An arginine on one helix of a winged helix-turn-helix DNA-binding protein from Halobacteria sits at the center of this site, where both chains of a designed antibody Fv meet it.

The target sequence: MRRSGSWQSVWDDRILEWIRENDGHGTPKKLKDSGLIRVSRAHISRRCQKLAENGLLKPVGNGAYIITEEGKAYLDEEYDAERKVYIEESTGSGENHATESTNNA

The starting Fv: VH: QVQLVQSGAEVKKPGASVKVSCKGSGYTFTESIIHWVRQAPGQRLEWIGEIAAADDEAYYNQKFKGRVTLTVDISASTAYMELSSLRSEDTAVYYCARLEVDDDGNQWLGVWGQGTLVTVSS VL: DVVMTQSPLSLPVTPGEPASISCRSSQSLLQGGAYSYFNWYLQKPGQSPQLLIYGISNRASGVPDRFSGSGSGTDFTLKISRVEAEDVGVYYCMQNSPSLGTFGQGTKVEIK

Modelled complex:
Amino acid sequence: MRRSGSWQSVWDDRILEWIRENDGHGTPKKLKDSGLIRVSRAHISRRCQKLAENGLLKPVGNGAYIITEEGKAYLDEEYDAERKVYIEESTGSGENHATESTNNA
Amino acid sequence: QVQLVQSGAEVKKPGASVKVSCKGSGYTFTESIIHWVRQAPGQRLEWIGEIAAADDEAYYNQKFKGRVTLTVDISASTAYMELSSLRSEDTAVYYCARLEVDDDGNQWLGVWGQGTLVTVSS
Amino acid sequence: DVVMTQSPLSLPVTPGEPASISCRSSQSLLQGGAYSYFNWYLQKPGQSPQLLIYGISNRASGVPDRFSGSGSGTDFTLKISRVEAEDVGVYYCMQNSPSLGTFGQGTKVEIK
């Protein structure tokens, strides 16, 4: 099960999924035009901004966003969006995997 | 043309509640995000919160947390702001405004209601 | 939380002269190479606020070209190249990132 943050809304997973499925890029206009997310373009834009504030998307100018490695990992149940840490598989050390996984912050 | 028309002036006693309405026309209301802003006499504009009509997701200025509730009635194309436990300091003009966006991601409050004076006095 | 600080708070002007209003945010407003949430509003006497400038430097429809905006990081400026009598009112900067809106204190522009 995906580890969503308390800051997320019901539309966020759909936004992230669509962007990943569309070459990792998207705009609120394209998301709205897909017909798959039944809220306004303004609402989608505000969700994209919230997702970017929390590291799952990255704004790249002109209203466009790309999905981050954290965003992909979230969708794949490998990243905890509330705690903002990667979910490590069980390891022999049992400690955080910061030495191997990522230095993203 | 896009318009926001607010309910009329209100006079309230301390401790009461007030509910201000903001009726939209000239656009698809479910596509709106409505912001609420107030202005006490002679004072600055103060942001109260926002609500997305499509799913009732609301966010509040923490100064008003626990006293303000934002709601929408889609069938009436109307947003509401309710402020409870009124104090004299809540005397202000209350505005609703509609968020607008462009294709480049810019966002602003483009359409404003006419304002609703709420007077709180003993 | 983001605090928006304007100066001056009162700006008496002579018609025909330039005017400049400063706004500073408590943290950078740059996101994705843009300032998509930073705007200027004018509230003329007895009226609701109206948009002047969006995204730092874009004039809203119907706003004369004597108004211009600029800035970066935490520092933003609204300029009026030649003030006219109709420009009196209170000018507000605002940031409206998702879930949080914040206005500056306002700058009252009036004819002296």

All structures and binding effects here are computed estimates that still need experimental confirmation. HC and LC mark the antibody's heavy and light chains, each numbered sequentially; residues without a chain label belong to the target.

That arginine, Arg46, starts in a salt bridge with HC Glu50. Its helical neighbors include Arg41, Ala42, His43, Gln49, Lys50 and Glu53, while Gly61 and Gly63 offer backbone hydrogen bonds. Each mutant is made from the working design, the best so far, and compared with it.

For the HC Ala52Lys and HC Asp103Gln double mutant, predicted affinity declines. The alanine in CDR-H2 rests against His43, and the aspartate in CDR-H3 forms a salt bridge with Arg41. The mutant has no reliable pose, so crowding, the lost charge pair or both could be responsible.

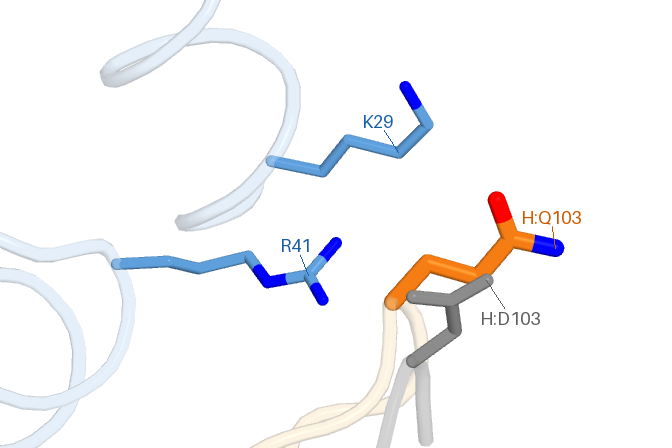
HC Asp103Gln near Lys29 and Arg41, with the old side chain gray, the new one orange and target residues blue. The close-ups each come from a single predicted structure, whose polar contacts are dashed; the text follows the consensus of the predictions, so the two can differ.

Against the working design, HC Gln107Tyr roughly ties on predicted affinity. This CDR-H3 glutamine hydrogen-bonds to Ser45, Arg46 and Gln49. Tyrosine bonds only to Gln49 but also packs against it, perhaps an even trade. Glutamine stays.

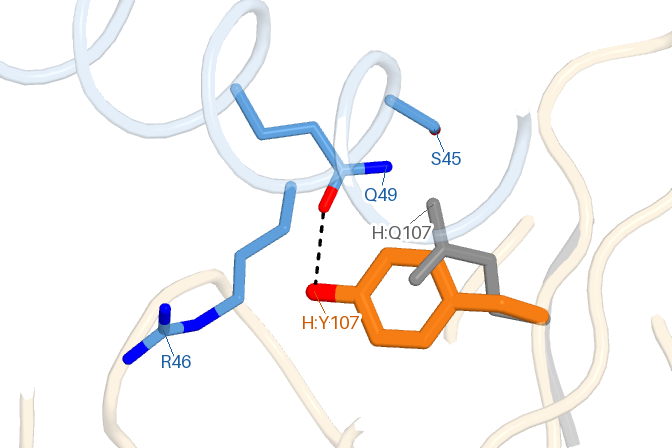
HC Gln107Tyr with Ser45, Arg46 and Gln49.

HC Gly105His gives lower predicted affinity. The CDR-H3 glycine just grazes Gln49 and Gly63. The mutant cannot be placed with confidence, but a ring may be too bulky here.

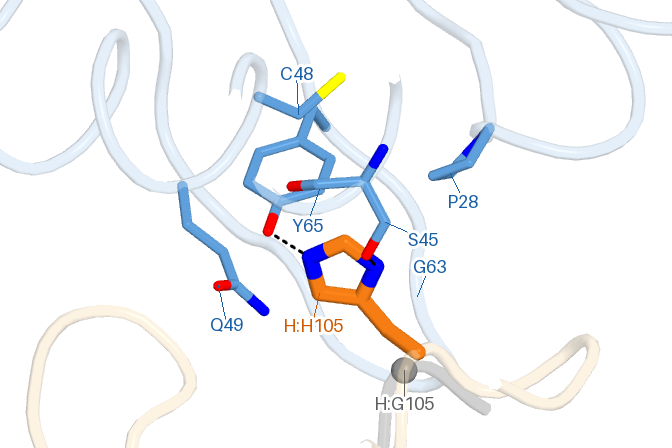
HC Gly105His near Ser45, Gln49, Gly63 and Tyr65.

For HC Asp103Tyr, computed affinity declines. The pose is uncertain, though a neutral ring cannot reproduce the salt bridge to Arg41, which suggests that the negative charge matters.

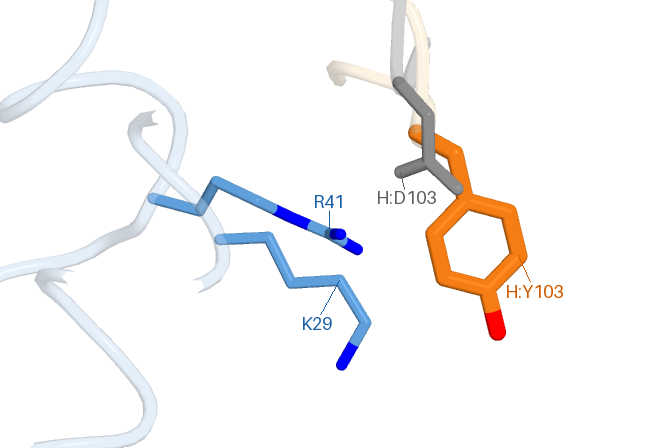
HC Asp103Tyr beside Lys29 and Arg41.

Against the working design, HC Gln107Thr wins on predicted affinity and is carried forward. Threonine only brushes Ser45, Arg46 and Gln49, giving up glutamine's hydrogen bonds, and LC Tyr37 loses its bond to Gln49. These contacts do not explain the gain.

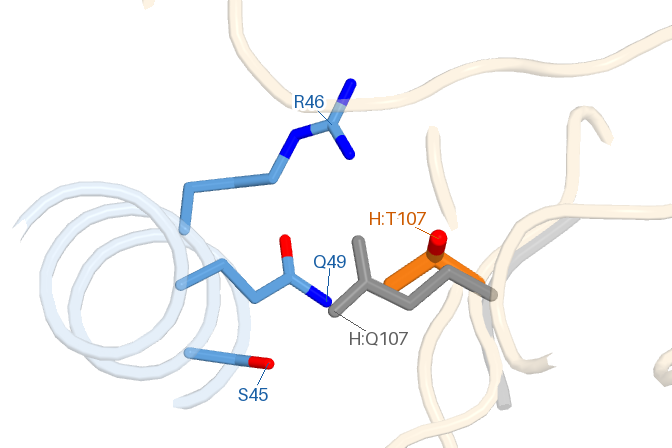
HC Gln107Thr with Ser45, Arg46 and Gln49.

HC Tyr59Glu with LC Pro98Arg gives lower predicted affinity. The CDR-H2 tyrosine hydrogen-bonds to Arg47, and the CDR-L3 proline lies against Gln49. With two mutations and no dependable pose, neither can be singled out.

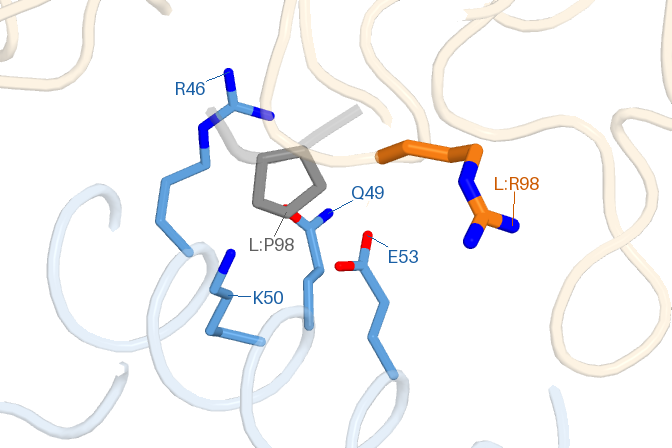
LC Pro98Arg, overlaid on the earlier design's pose, near Arg46, Gln49, Lys50 and Glu53.

For LC Pro98Glu, predicted affinity declines sharply. Nearby Arg46 and Lys50 might seem to welcome an acid, yet no convincing pose emerges. Proline's fit against Gln49, or its restraint of the loop, may matter more.

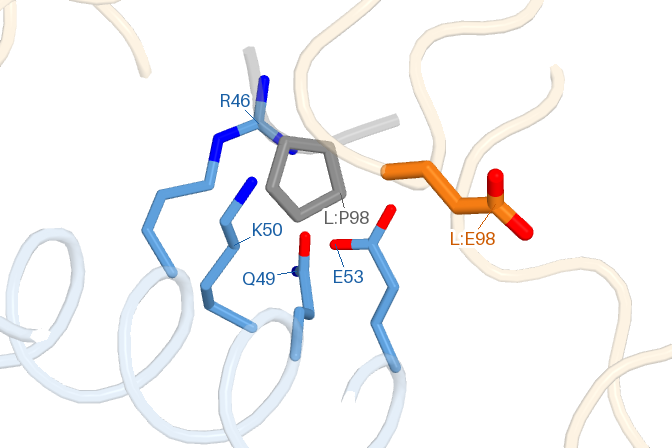
LC Pro98Glu near Arg46, Gln49, Lys50 and Glu53.

Against the working design, HC Asp104Asn about ties on computed affinity and is not kept. This CDR-H3 residue bonds to Gly63 backbone to backbone, which plausibly makes its charge dispensable. Asparagine preserves that bond and adds packing against Asn62.

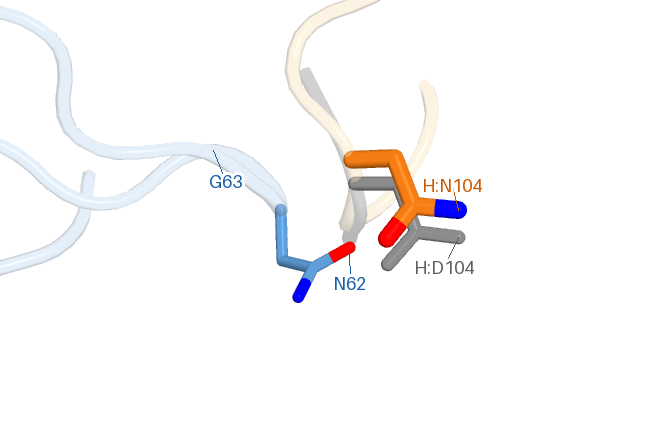
HC Asp104Asn beside Asn62 and Gly63.

HC Tyr59Arg gives similar predicted affinity, so tyrosine stays. The hydrogen bond to Arg47 goes and a positive charge lands near Lys50, while LC Ser99 gains a bond to Glu53 that may offset the cost.

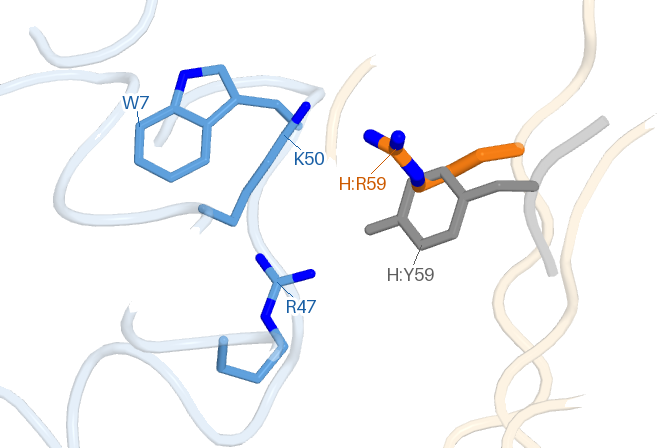
HC Tyr59Arg with Trp7, Arg47 and Lys50.

For HC Gly105Leu with LC Ser97Gly, predicted affinity falls steeply. Both original residues make only glancing contact, the glycine with Gln49 and Gly63 and the CDR-L3 serine with Arg46 and Glu53. Added bulk or a looser loop could be at fault, but the pose is unresolved.

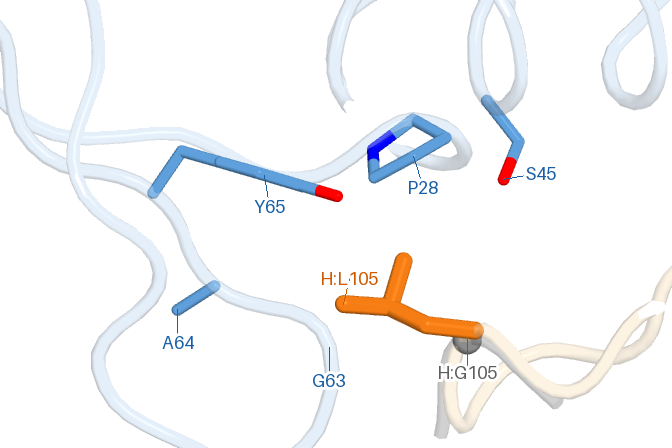
HC Gly105Leu near Pro28, Ser45, Gly63 and Tyr65.

Against the working design, HC Gly105Met loses heavily on predicted affinity. Even this flexible side chain yields no trustworthy pose. Taken with histidine and leucine, it suggests that the loop needs glycine's small size or backbone freedom.

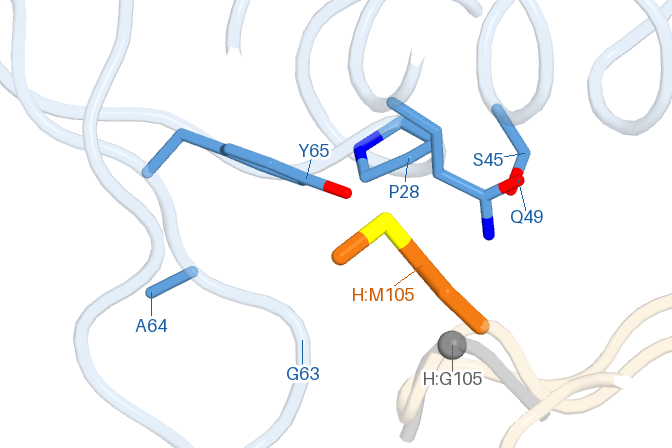
HC Gly105Met near Pro28, Ser45, Gln49 and Gly63.

LC Tyr37Ile gives much higher predicted affinity and joins the working design. The CDR-L1 tyrosine packs against Gln49, which isoleucine hardly reaches. HC Thr107 now hydrogen-bonds to Gln49, LC Ser97 bonds to Glu53 and HC Glu57 meets Ser9, although LC Ser99 loses its bond to Lys50. Removing the ring may let neighboring loops settle closer.

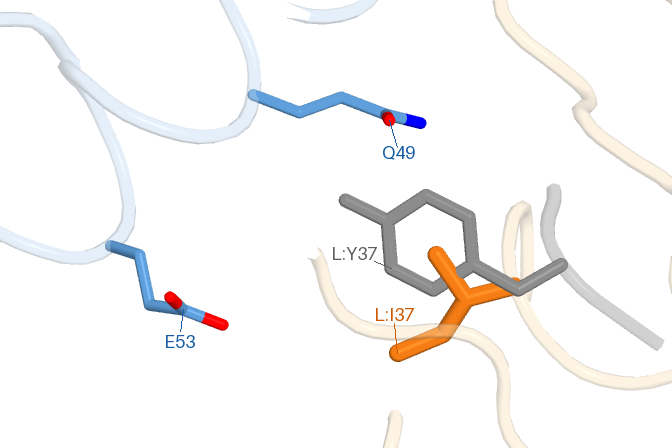
LC Tyr37Ile with Gln49 and Glu53.

For LC Pro98Lys, computed affinity drops sharply. Proline now nestles among Arg46, Gln49, Lys50 and Glu53, whereas the mutant has no reliable placement. Since both charges fare badly here, losing proline's shape is the likelier cause.

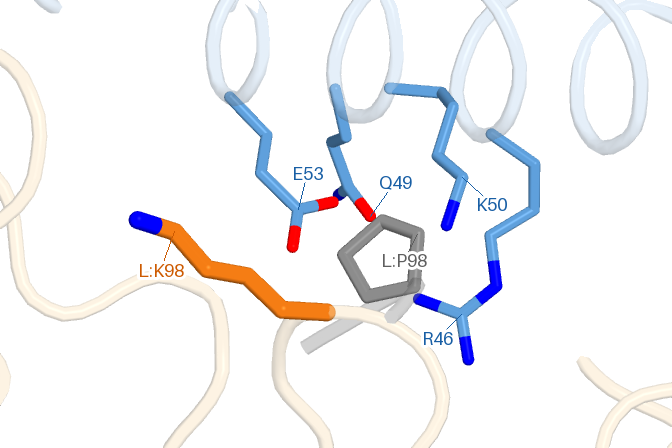
LC Pro98Lys near Arg46, Gln49, Lys50 and Glu53.

Against the working design, HC Ala54Ser with HC Tyr59Ile wins on predicted affinity, and both CDR-H2 mutations are kept. Where alanine only skims Val39 and His43, serine packs against the first and hydrogen-bonds to the second. Isoleucine makes no lasting contact, giving up tyrosine's bonds to Arg47 and the Trp7 backbone and its packing against Lys50. Elsewhere, HC Ala52 regains contact with His43 and LC Ser99 bonds to Lys50 again, while LC Gly32 loses its backbone bond to Gly61. The new hydroxyl is a tempting explanation, but neither mutation is tested alone.

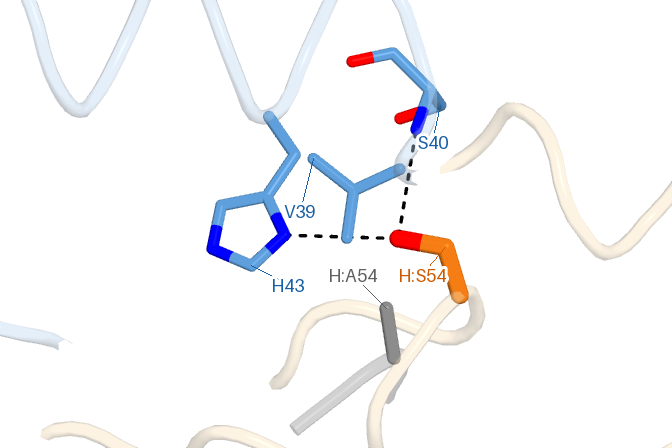
HC Ala54Ser with Val39, Ser40 and His43.

LC Asn96Tyr gives much lower predicted affinity. This CDR-L3 asparagine holds Arg46 through both backbone and side chain. Tyrosine still bonds to Arg46 and leans against it, but the backbone bond disappears, as do the HC Thr107 bond to Gln49 and LC Pro98's packing against Arg46. The ring probably disturbs its neighbors.

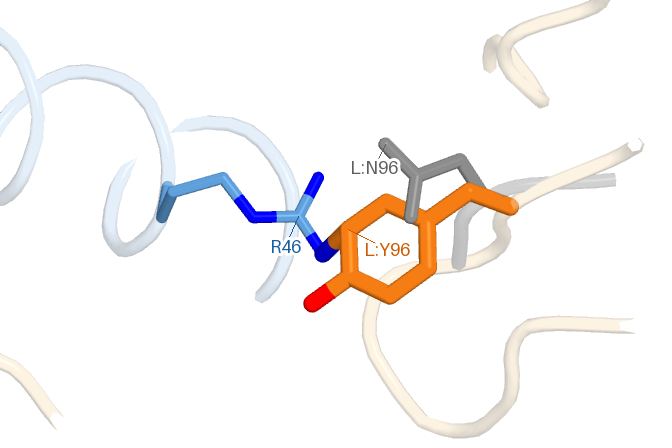
LC Asn96Tyr beside Arg46.

For LC Pro98Gly, predicted affinity declines. A backbone hydrogen bond to Glu53 replaces proline's broad packing. No charge is introduced, which again points to the value of the ring itself.

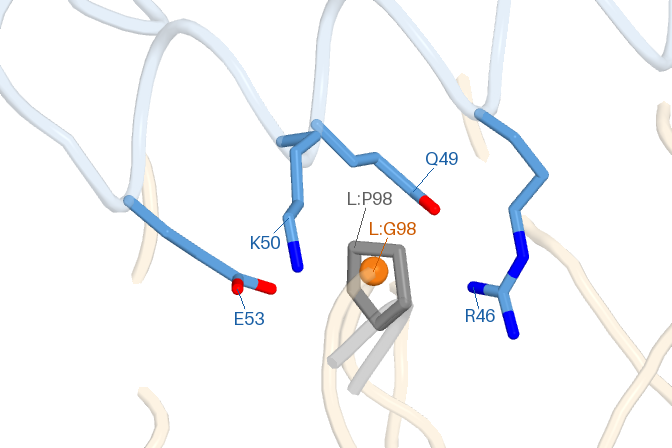
LC Pro98Gly near Arg46, Gln49, Lys50 and Glu53.

Against the working design, HC Leu99Asp with LC Ile37Arg loses by a wide margin on predicted affinity. The CDR-H3 leucine rests against Arg46, while aspartate finds no steady partner. The new arginine packs against Gln49 but brings a like charge close to Arg46, and HC Thr107 loses its bond to Gln49. Lost packing and repulsion may both contribute.

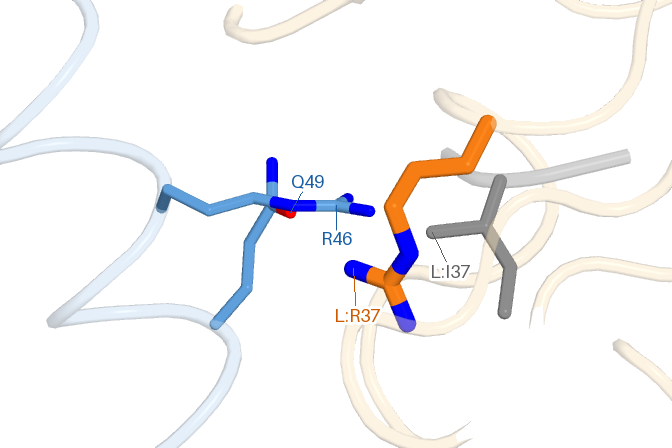
LC Ile37Arg with Arg46 and Gln49.

HC Leu99Phe gives higher predicted affinity and is kept. Phenylalanine retains the contact with Arg46 and also reaches Ala42, so its broader nonpolar face probably covers the helix better.

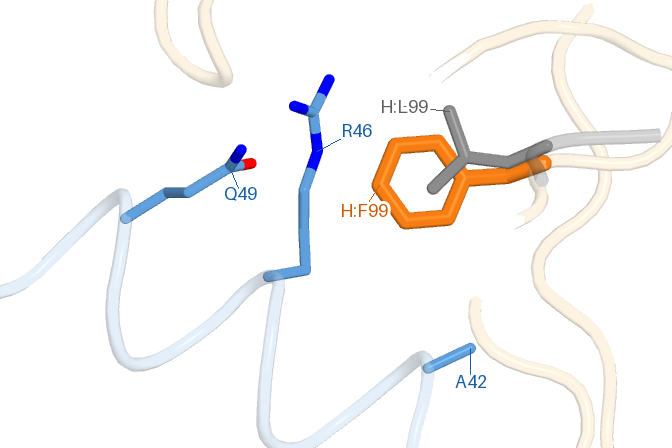
HC Leu99Phe with Ala42, Arg46 and Gln49.

The best design overall carries HC Ala54Ser, HC Tyr59Ile, HC Leu99Phe, HC Gln107Thr and LC Tyr37Ile. It has a confidently modelled interface and is predicted to bind far better than the start.

Its sequence: VH: QVQLVQSGAEVKKPGASVKVSCKGSGYTFTESIIHWVRQAPGQRLEWIGEIAASDDEAIYNQKFKGRVTLTVDISASTAYMELSSLRSEDTAVYYCARFEVDDDGNTWLGVWGQGTLVTVSS VL: DVVMTQSPLSLPVTPGEPASISCRSSQSLLQGGAYSIFNWYLQKPGQSPQLLIYGISNRASGVPDRFSGSGSGTDFTLKISRVEAEDVGVYYCMQNSPSLGTFGQGTKVEIK

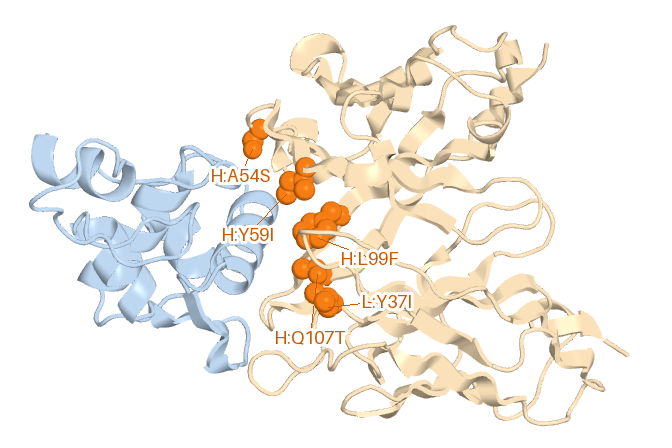
The whole final complex, with the target pale blue, the binder pale orange and side chains that differ from the start as orange spheres.

The predictions favor a binder that surrounds Arg46 with an acid at HC 50, hydrogen bonds from LC Asn96, and nonpolar packing from HC Ile33, HC Phe99 and LC Pro98. Near Gln49, they prefer the more compact HC Thr107 and LC Ile37. Around His43, the best design has small residues, HC Ala52 and HC Ser54, the latter supported only together with HC Ile59. At the edges, it keeps HC Asp103 paired with Arg41, plus backbone bonds from HC 104 to Gly63 and LC 32 to Gly61.

The same predictions argue against adding bulk at HC Gly105, replacing LC Pro98, putting a large ring at LC 96 or removing the acid at HC 103. Charge also calls for care: the site is rich in basic residues, yet none of the mutants that adds an acid improves predicted binding.